User: The target is a Nudix hydrolase domain-containing protein from Flavobacteriales.

Target sequence: MEKIEKFNVRVYALCIEDQKILTLFESYAGEKLVKLPGGGLEFGEGIIDCLHREFMEELNVKIEVLEHFYTQEGFMQSRFRDNEQLLTVYYIVKIIGPENFRIIDTEIEKAEWLPISASNPFPLPIDHLVFEKLQTKFLK

Starting minibinder: QLEGMSFSKALAEGKISSALYREVLAEAMALFKALGDKAKSVTVKVKGFNVTYDDYIVMAAEERQ

The two are predicted to dock like this:
Amino acid sequence: MEKIEKFNVRVYALCIEDQKILTLFESYAGEKLVKLPGGGLEFGEGIIDCLHREFMEELNVKIEVLEHFYTQEGFMQSRFRDNEQLLTVYYIVKIIGPENFRIIDTEIEKAEWLPISASNPFPLPIDHLVFEKLQTKFLK
Amino acid sequence: QLEGMSFSKALAEGKISSALYREVLAEAMALFKALGDKAKSVTVKVKGFNVTYDDYIVMAAEERQ
């Protein structure tokens, strides 16, 4: 096992409107992989800065960050980068100025609003867990 | 030999290095692409492991992370 030498901190958003969340679809070898908006925390920024930057970089929109939702509690080593430990955090946000919405990240094929009541589509285990937590809270 | 072992079980037991994980993903991708519409209902054998479509999609998502 490779020695863990650094953290990879991931910051993602539950962007909620009308009982739906914003989901993004990336192409992978002909598959459409569902993910949440967000990405890696960069040196020199805080978590809130990261959320603002990621929404601008991916979707060309400003957001309001409303509240923290979940922070990963378990140890997680990266499957693909043996020297990295993952830490993932999730915040509830909303889009400001939706008329400016435009997918600009070339890896994102499309965006869709997913009903919170829908079957859980997230392949990434931590996203899957977080969506379950959101469903429990939102749907009683 | 790990012939016919579930990929998810081997992974949970810590038996899969990141190098092997990458190799399994690459081969699974090729096999599932060739299966087309049948991919979701088929388990493939890669490097002696049984790999489901769900296993493949999880690996793909983790690589994109």

All structures and binding outcomes here are predictions, with no experiment behind them. How does the binder mutant Y56S/A61L compare with the start, our first reference?

Reply: It is expected to be a weaker binder. In the reference's helix 3, Tyr56 rests on the target's Glu31, and Ala61 fits against its Pro123 and Leu124. Serine removes a ring and leucine may crowd a tight spot, but the mutant has no reliable pose, and neither substitution can be blamed alone.

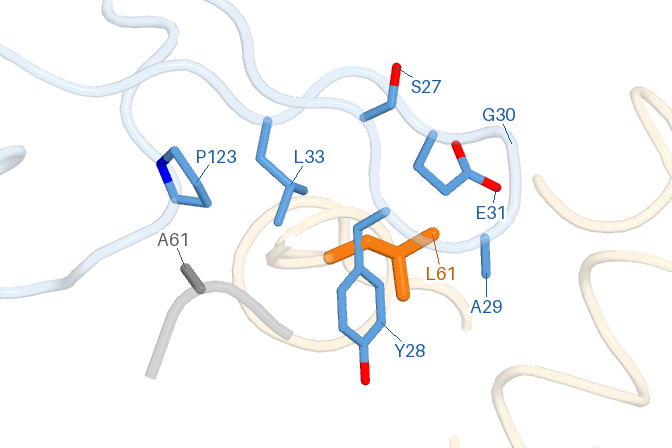
A61L laid onto the reference pose, with the old side chain gray, the new one orange and target residues, including Tyr28, Leu33 and Pro123, blue. Throughout, dashed lines are the polar contacts of just the one model drawn; the text counts only contacts that most of the models share.

User: What about V58F, in the same helix?

Reply: Computed binding goes down. Valine and phenylalanine both lie against the target's Pro125, so the larger group finds no new partner. The contacts do not explain the drop.

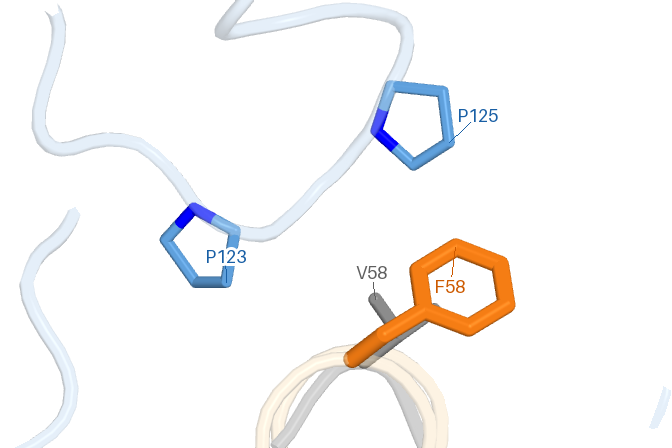
V58F beside the target's Pro123 and Pro125.

User: What does Y21D do in helix 2?

Reply: This mutant is predicted to bind far more weakly. Tyr21 leans on Arg79 and Phe80 in a target loop, whereas with aspartate the binder cannot be placed confidently. A short, charged group is probably a poor substitute for a broad ring, even near an arginine.

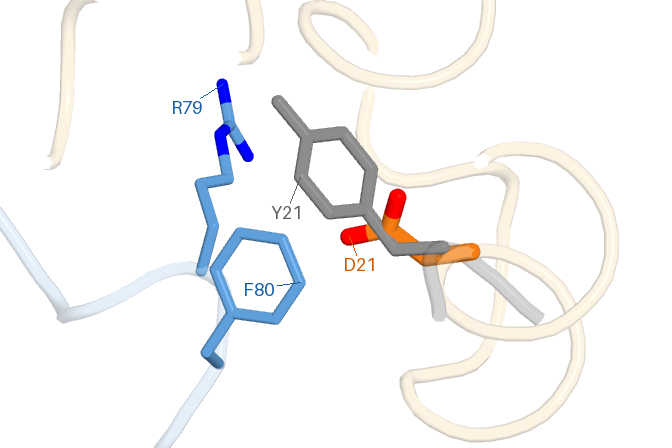
Y21D laid onto the reference pose, with the target's Arg79 and Phe80.

User: And Y21G?

Reply: It is predicted to be deleterious, though less severely. Glycine loses the contact with the target's Arg79 and only grazes Phe80. Together, the two mutants suggest that losing the ring is costly and that aspartate adds a further penalty.

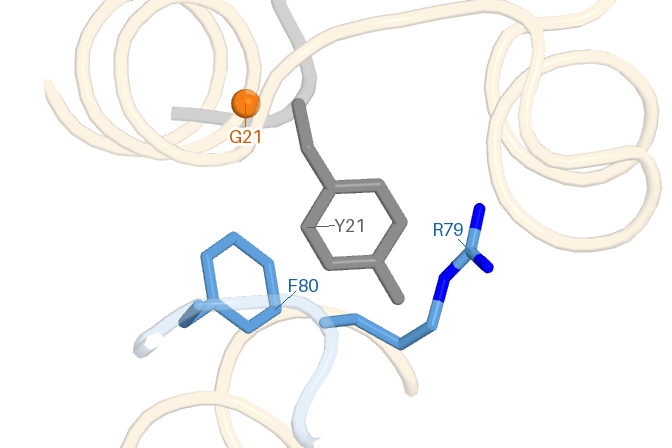
Y21G next to the target's Arg79 and Phe80.

User: How does L11W/Q65Y fare?

Reply: Computed binding falls. Leu11, in binder helix 1, touches the target's Arg79, while the terminal Gln65 meets target Leu124 and hydrogen-bonds through its backbone to target Arg10. The bulky aromatics may be hard to accommodate, but the mutant's pose is uncertain and their effects cannot be separated.

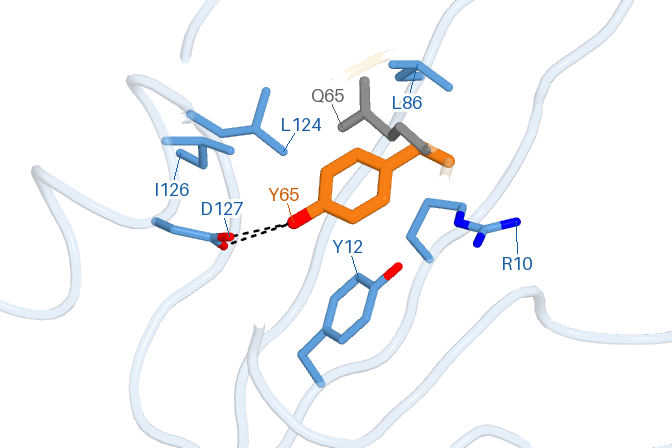
Q65Y among target residues including Arg10, Tyr12 and Leu124.

User: What happens with E62W?

Reply: A much weaker binder is expected. Glu62 in helix 3 sits against the target's Phe80, and no dependable pose emerges with tryptophan. An aromatic neighbor might seem to invite another ring, but there may be too little room for one.

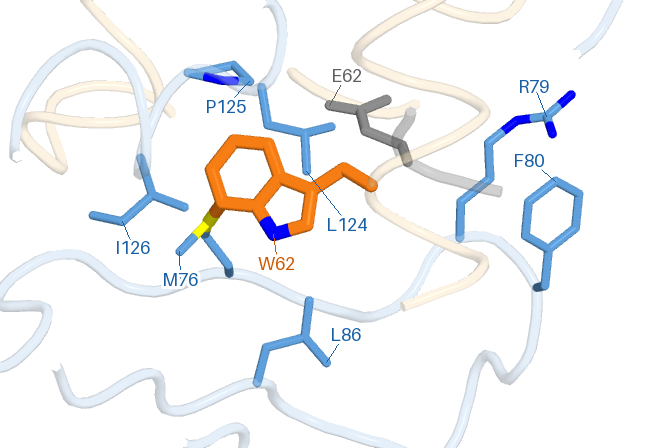
E62W with target residues including Phe80, Leu124 and Pro125.

User: And S18N, in helix 2?

Reply: Computed binding goes up, and this mutant becomes the reference. Ser18 touches the target's Phe80 and hydrogen-bonds to its Asp82, whereas Asn18 lies against target Arg79 and hydrogen-bonds to it. The longer amide plausibly reaches that part of the loop better.

Elsewhere, the binder's Arg22 gains a salt bridge to Asp82, and its Lys33 and Tyr56 gain hydrogen bonds to the target's Ala29 backbone and Glu31, respectively. Binder Leu11 and Ala60 lose packing, so the benefit may involve a wider resettling.

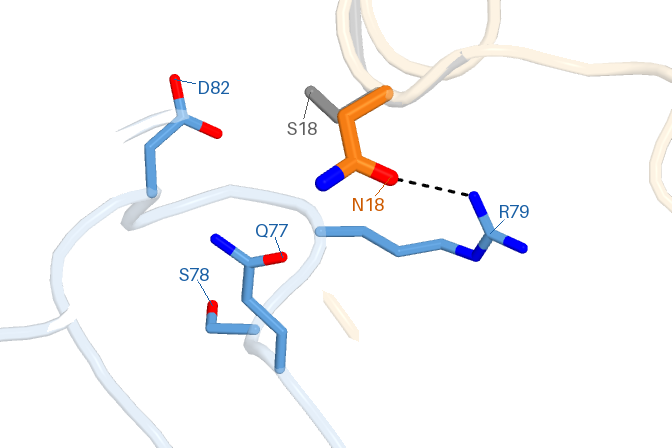
S18N near the target's Ser78, Arg79 and Asp82, with the old binder laid onto the new pose.

User: With Asn18 in place, what does A60Y do?

Reply: The substitution is predicted to be deleterious. Ala60 in helix 3 only brushes the target's Tyr28 and Leu33, and tyrosine packs against both. However, binder Met29 and Ile57 lose their contacts with target Ala29 and Leu33, and binder Glu63 loses its hydrogen bond to Tyr28. The ring seems to fill the space at its neighbors' expense.

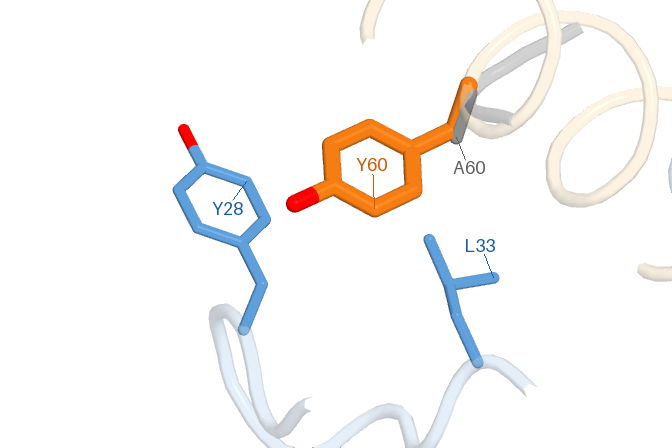
A60Y beside the target's Tyr28 and Leu33.

User: How about Q65R?

Reply: It is predicted to be neutral, so the reference keeps glutamine. Gln65 now touches the target's Leu86 and Leu124, with a backbone hydrogen bond to its Arg81. Arginine keeps Leu124, hydrogen-bonds to target Tyr12 and forms a salt bridge with target Asp127, but it also approaches the target's positive Arg10. That repulsion, along with lost packing of binder Val58 and Glu62 on target Pro125, may cancel the gains.

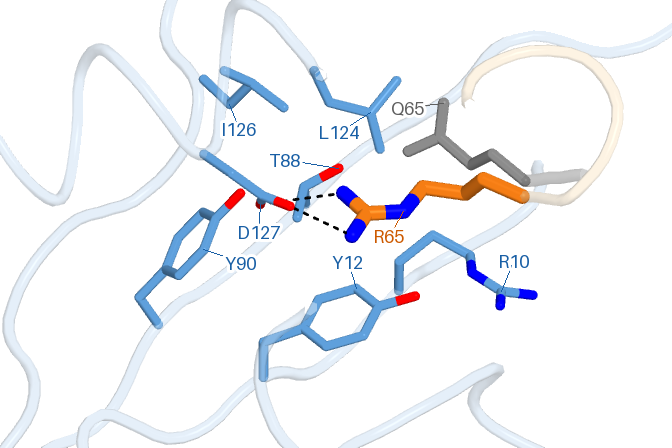
Q65R with target residues including Arg10, Tyr12 and Asp127.

User: What is the effect of L25F?

Reply: The mutant is predicted to bind more tightly and takes over as the reference. Both side chains reach from helix 2 to the target's Phe80, and an aromatic ring may fit that partner better. Binder Asn18 also gains a hydrogen bond to the target's Ser78 backbone, although binder Met29 and Ile57 each lose a contact and Arg64 loses its salt bridge to target Glu107.

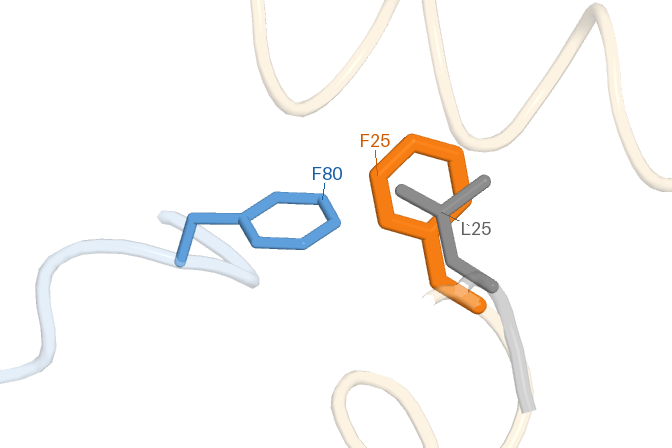
L25F next to the target's Phe80.

User: What about R22K/A60L?

Reply: This is expected to be a stronger binder, and both substitutions join Asn18 and Phe25 in the reference. Lysine retains arginine's contact with target Phe80 and salt bridge to Asp82, but drops a hydrogen bond to the Arg79 backbone. Leu60 nestles against the target's Tyr28, Glu31 and Leu33, a patch alanine hardly reaches. Binder Arg64 regains its bridge to Glu107, while Tyr56 loses its hydrogen bond to Glu31. Better filling by leucine is a plausible cause, but neither substitution is tested alone.

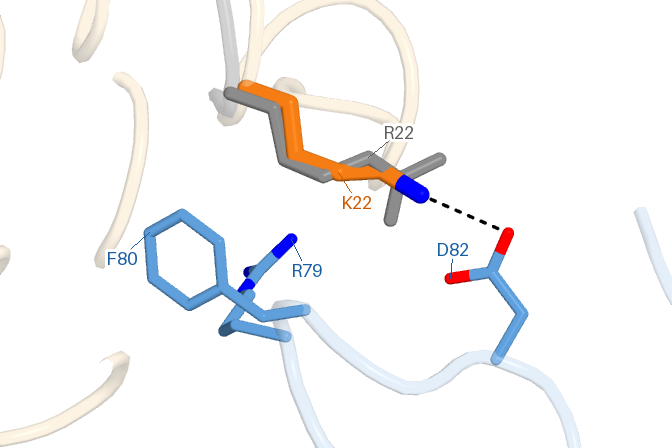
R22K with the target's Arg79, Phe80 and Asp82.

User: How does I16K/L60M compare?

Reply: Computed binding drops. Ile16, in a binder loop, hydrogen-bonds through its backbone to the target's Arg79, whereas lysine makes no lasting contact. Met60 keeps leucine's partners and adds target Ala29. Among other shifts, binder Arg64 loses Glu107 and sits near the target's like-charged Lys35. Either substitution could be responsible.

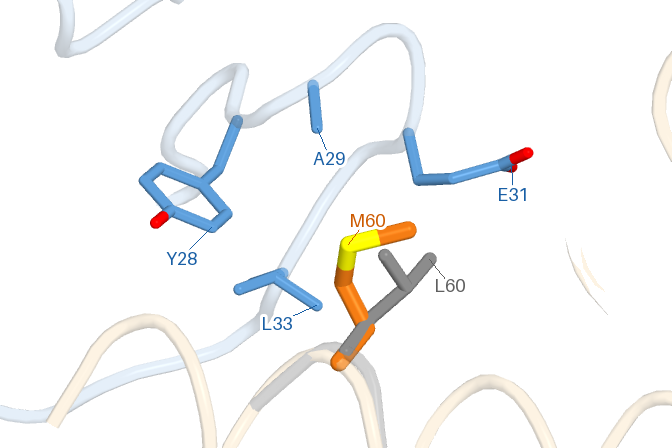
L60M among the target's Tyr28, Ala29, Glu31 and Leu33.

User: And I16Y by itself?

Reply: It is predicted to bind more weakly. Tyrosine still hydrogen-bonds to the target's Arg79, but the bond from the binder's backbone is gone, and binder Glu62 moves from target Leu124 to Pro125. Both replacements of Ile16 lose that backbone bond, hinting that isoleucine helps position the loop.

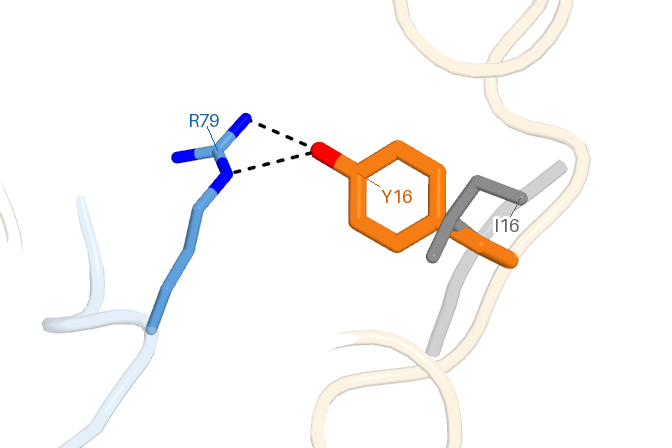
I16Y beside the target's Arg79.

User: What does K22N do?

Reply: A weaker binder is expected. Asparagine still touches the target's Phe80 and adds a hydrogen bond to its Arg79 backbone, but the salt bridge to Asp82 disappears. The neutral amide apparently cannot make up for the lost charge pair.

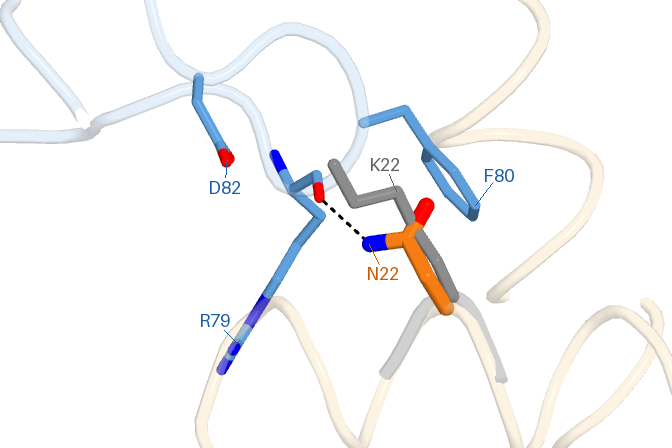
K22N near the target's Arg79, Phe80 and Asp82.

User: How does L60Y fare?

Reply: Computed binding goes down sharply. Tyrosine keeps leucine's contacts and adds hydrogen bonds to the backbone of the target's Tyr28 and Ala29, while binder Glu63 stops packing against Tyr28. These contacts hardly account for so large a drop. Still, both Tyr60 mutants disturb Glu63, which suggests crowding.

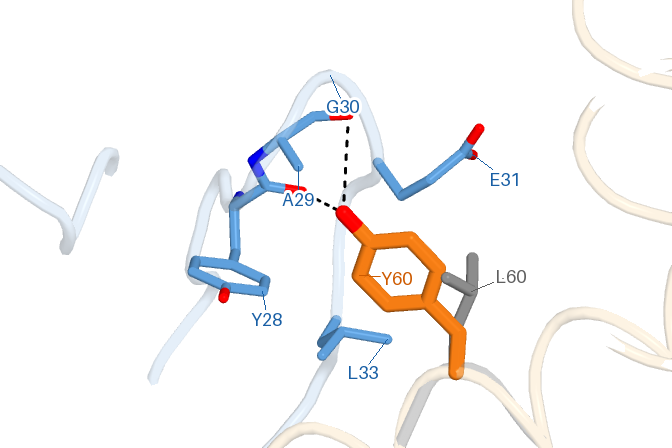
L60Y with target residues including Tyr28, Ala29 and Leu33.

User: And K22M/Q65L?

Reply: The pair is predicted to be deleterious. Met22 stays against the target's Phe80 but cannot form the salt bridge to Asp82. Leu65 keeps the backbone bond to target Arg81 and the contact with Leu124, but loses Leu86. The missing charge echoes K22N, though either substitution may contribute.

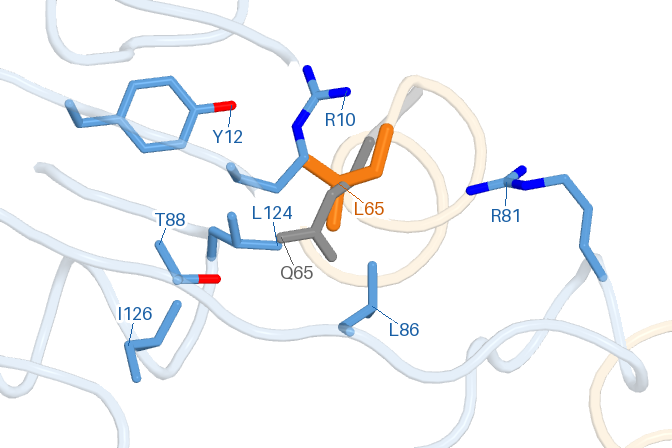
Q65L among target residues including Arg81, Leu86 and Leu124.

User: Which design ranks highest overall?

Reply: The mutant S18N/R22K/L25F/A60L does. It has a confidently modelled interface and is predicted to bind far more tightly than the start.

Its sequence: QLEGMSFSKALAEGKISNALYKEVFAEAMALFKALGDKAKSVTVKVKGFNVTYDDYIVMLAEERQ

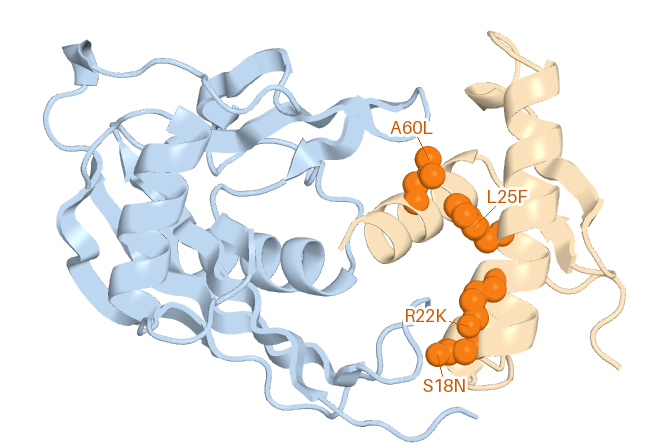
The whole final complex, with the target pale blue, the binder pale orange and side chains that differ from the start as orange spheres.

User: What does this target want from a binder?

Reply: The predictions favor a mix of aromatic and polar groups along the target loop from Ser78 to Asp82. On the binder, that means rings at 21 and 25 against Phe80, a hydrogen-bonding asparagine at 18, a positive charge at 22 facing Asp82, and isoleucine at 16, whose backbone meets Arg79.

In helix 3, they favor modest nonpolar side chains: Leu60 against the target's Tyr28 and Leu33, and Ile57, Val58 and Ala61 along its Pro123 to Pro125. Around these, binder Tyr53 and Tyr56 cover target Glu31, Glu63 hydrogen-bonds to target Tyr28, and Arg64 pairs with target Glu26 and Glu107. Binder position 65 accepts glutamine or arginine.

They disfavor removing the ring at binder position 21 or the charge at 22, and placing large aromatics at 16, 58, 60 or 62. A side chain that adds contacts of its own can still lower predicted binding, so check what its neighbors lose.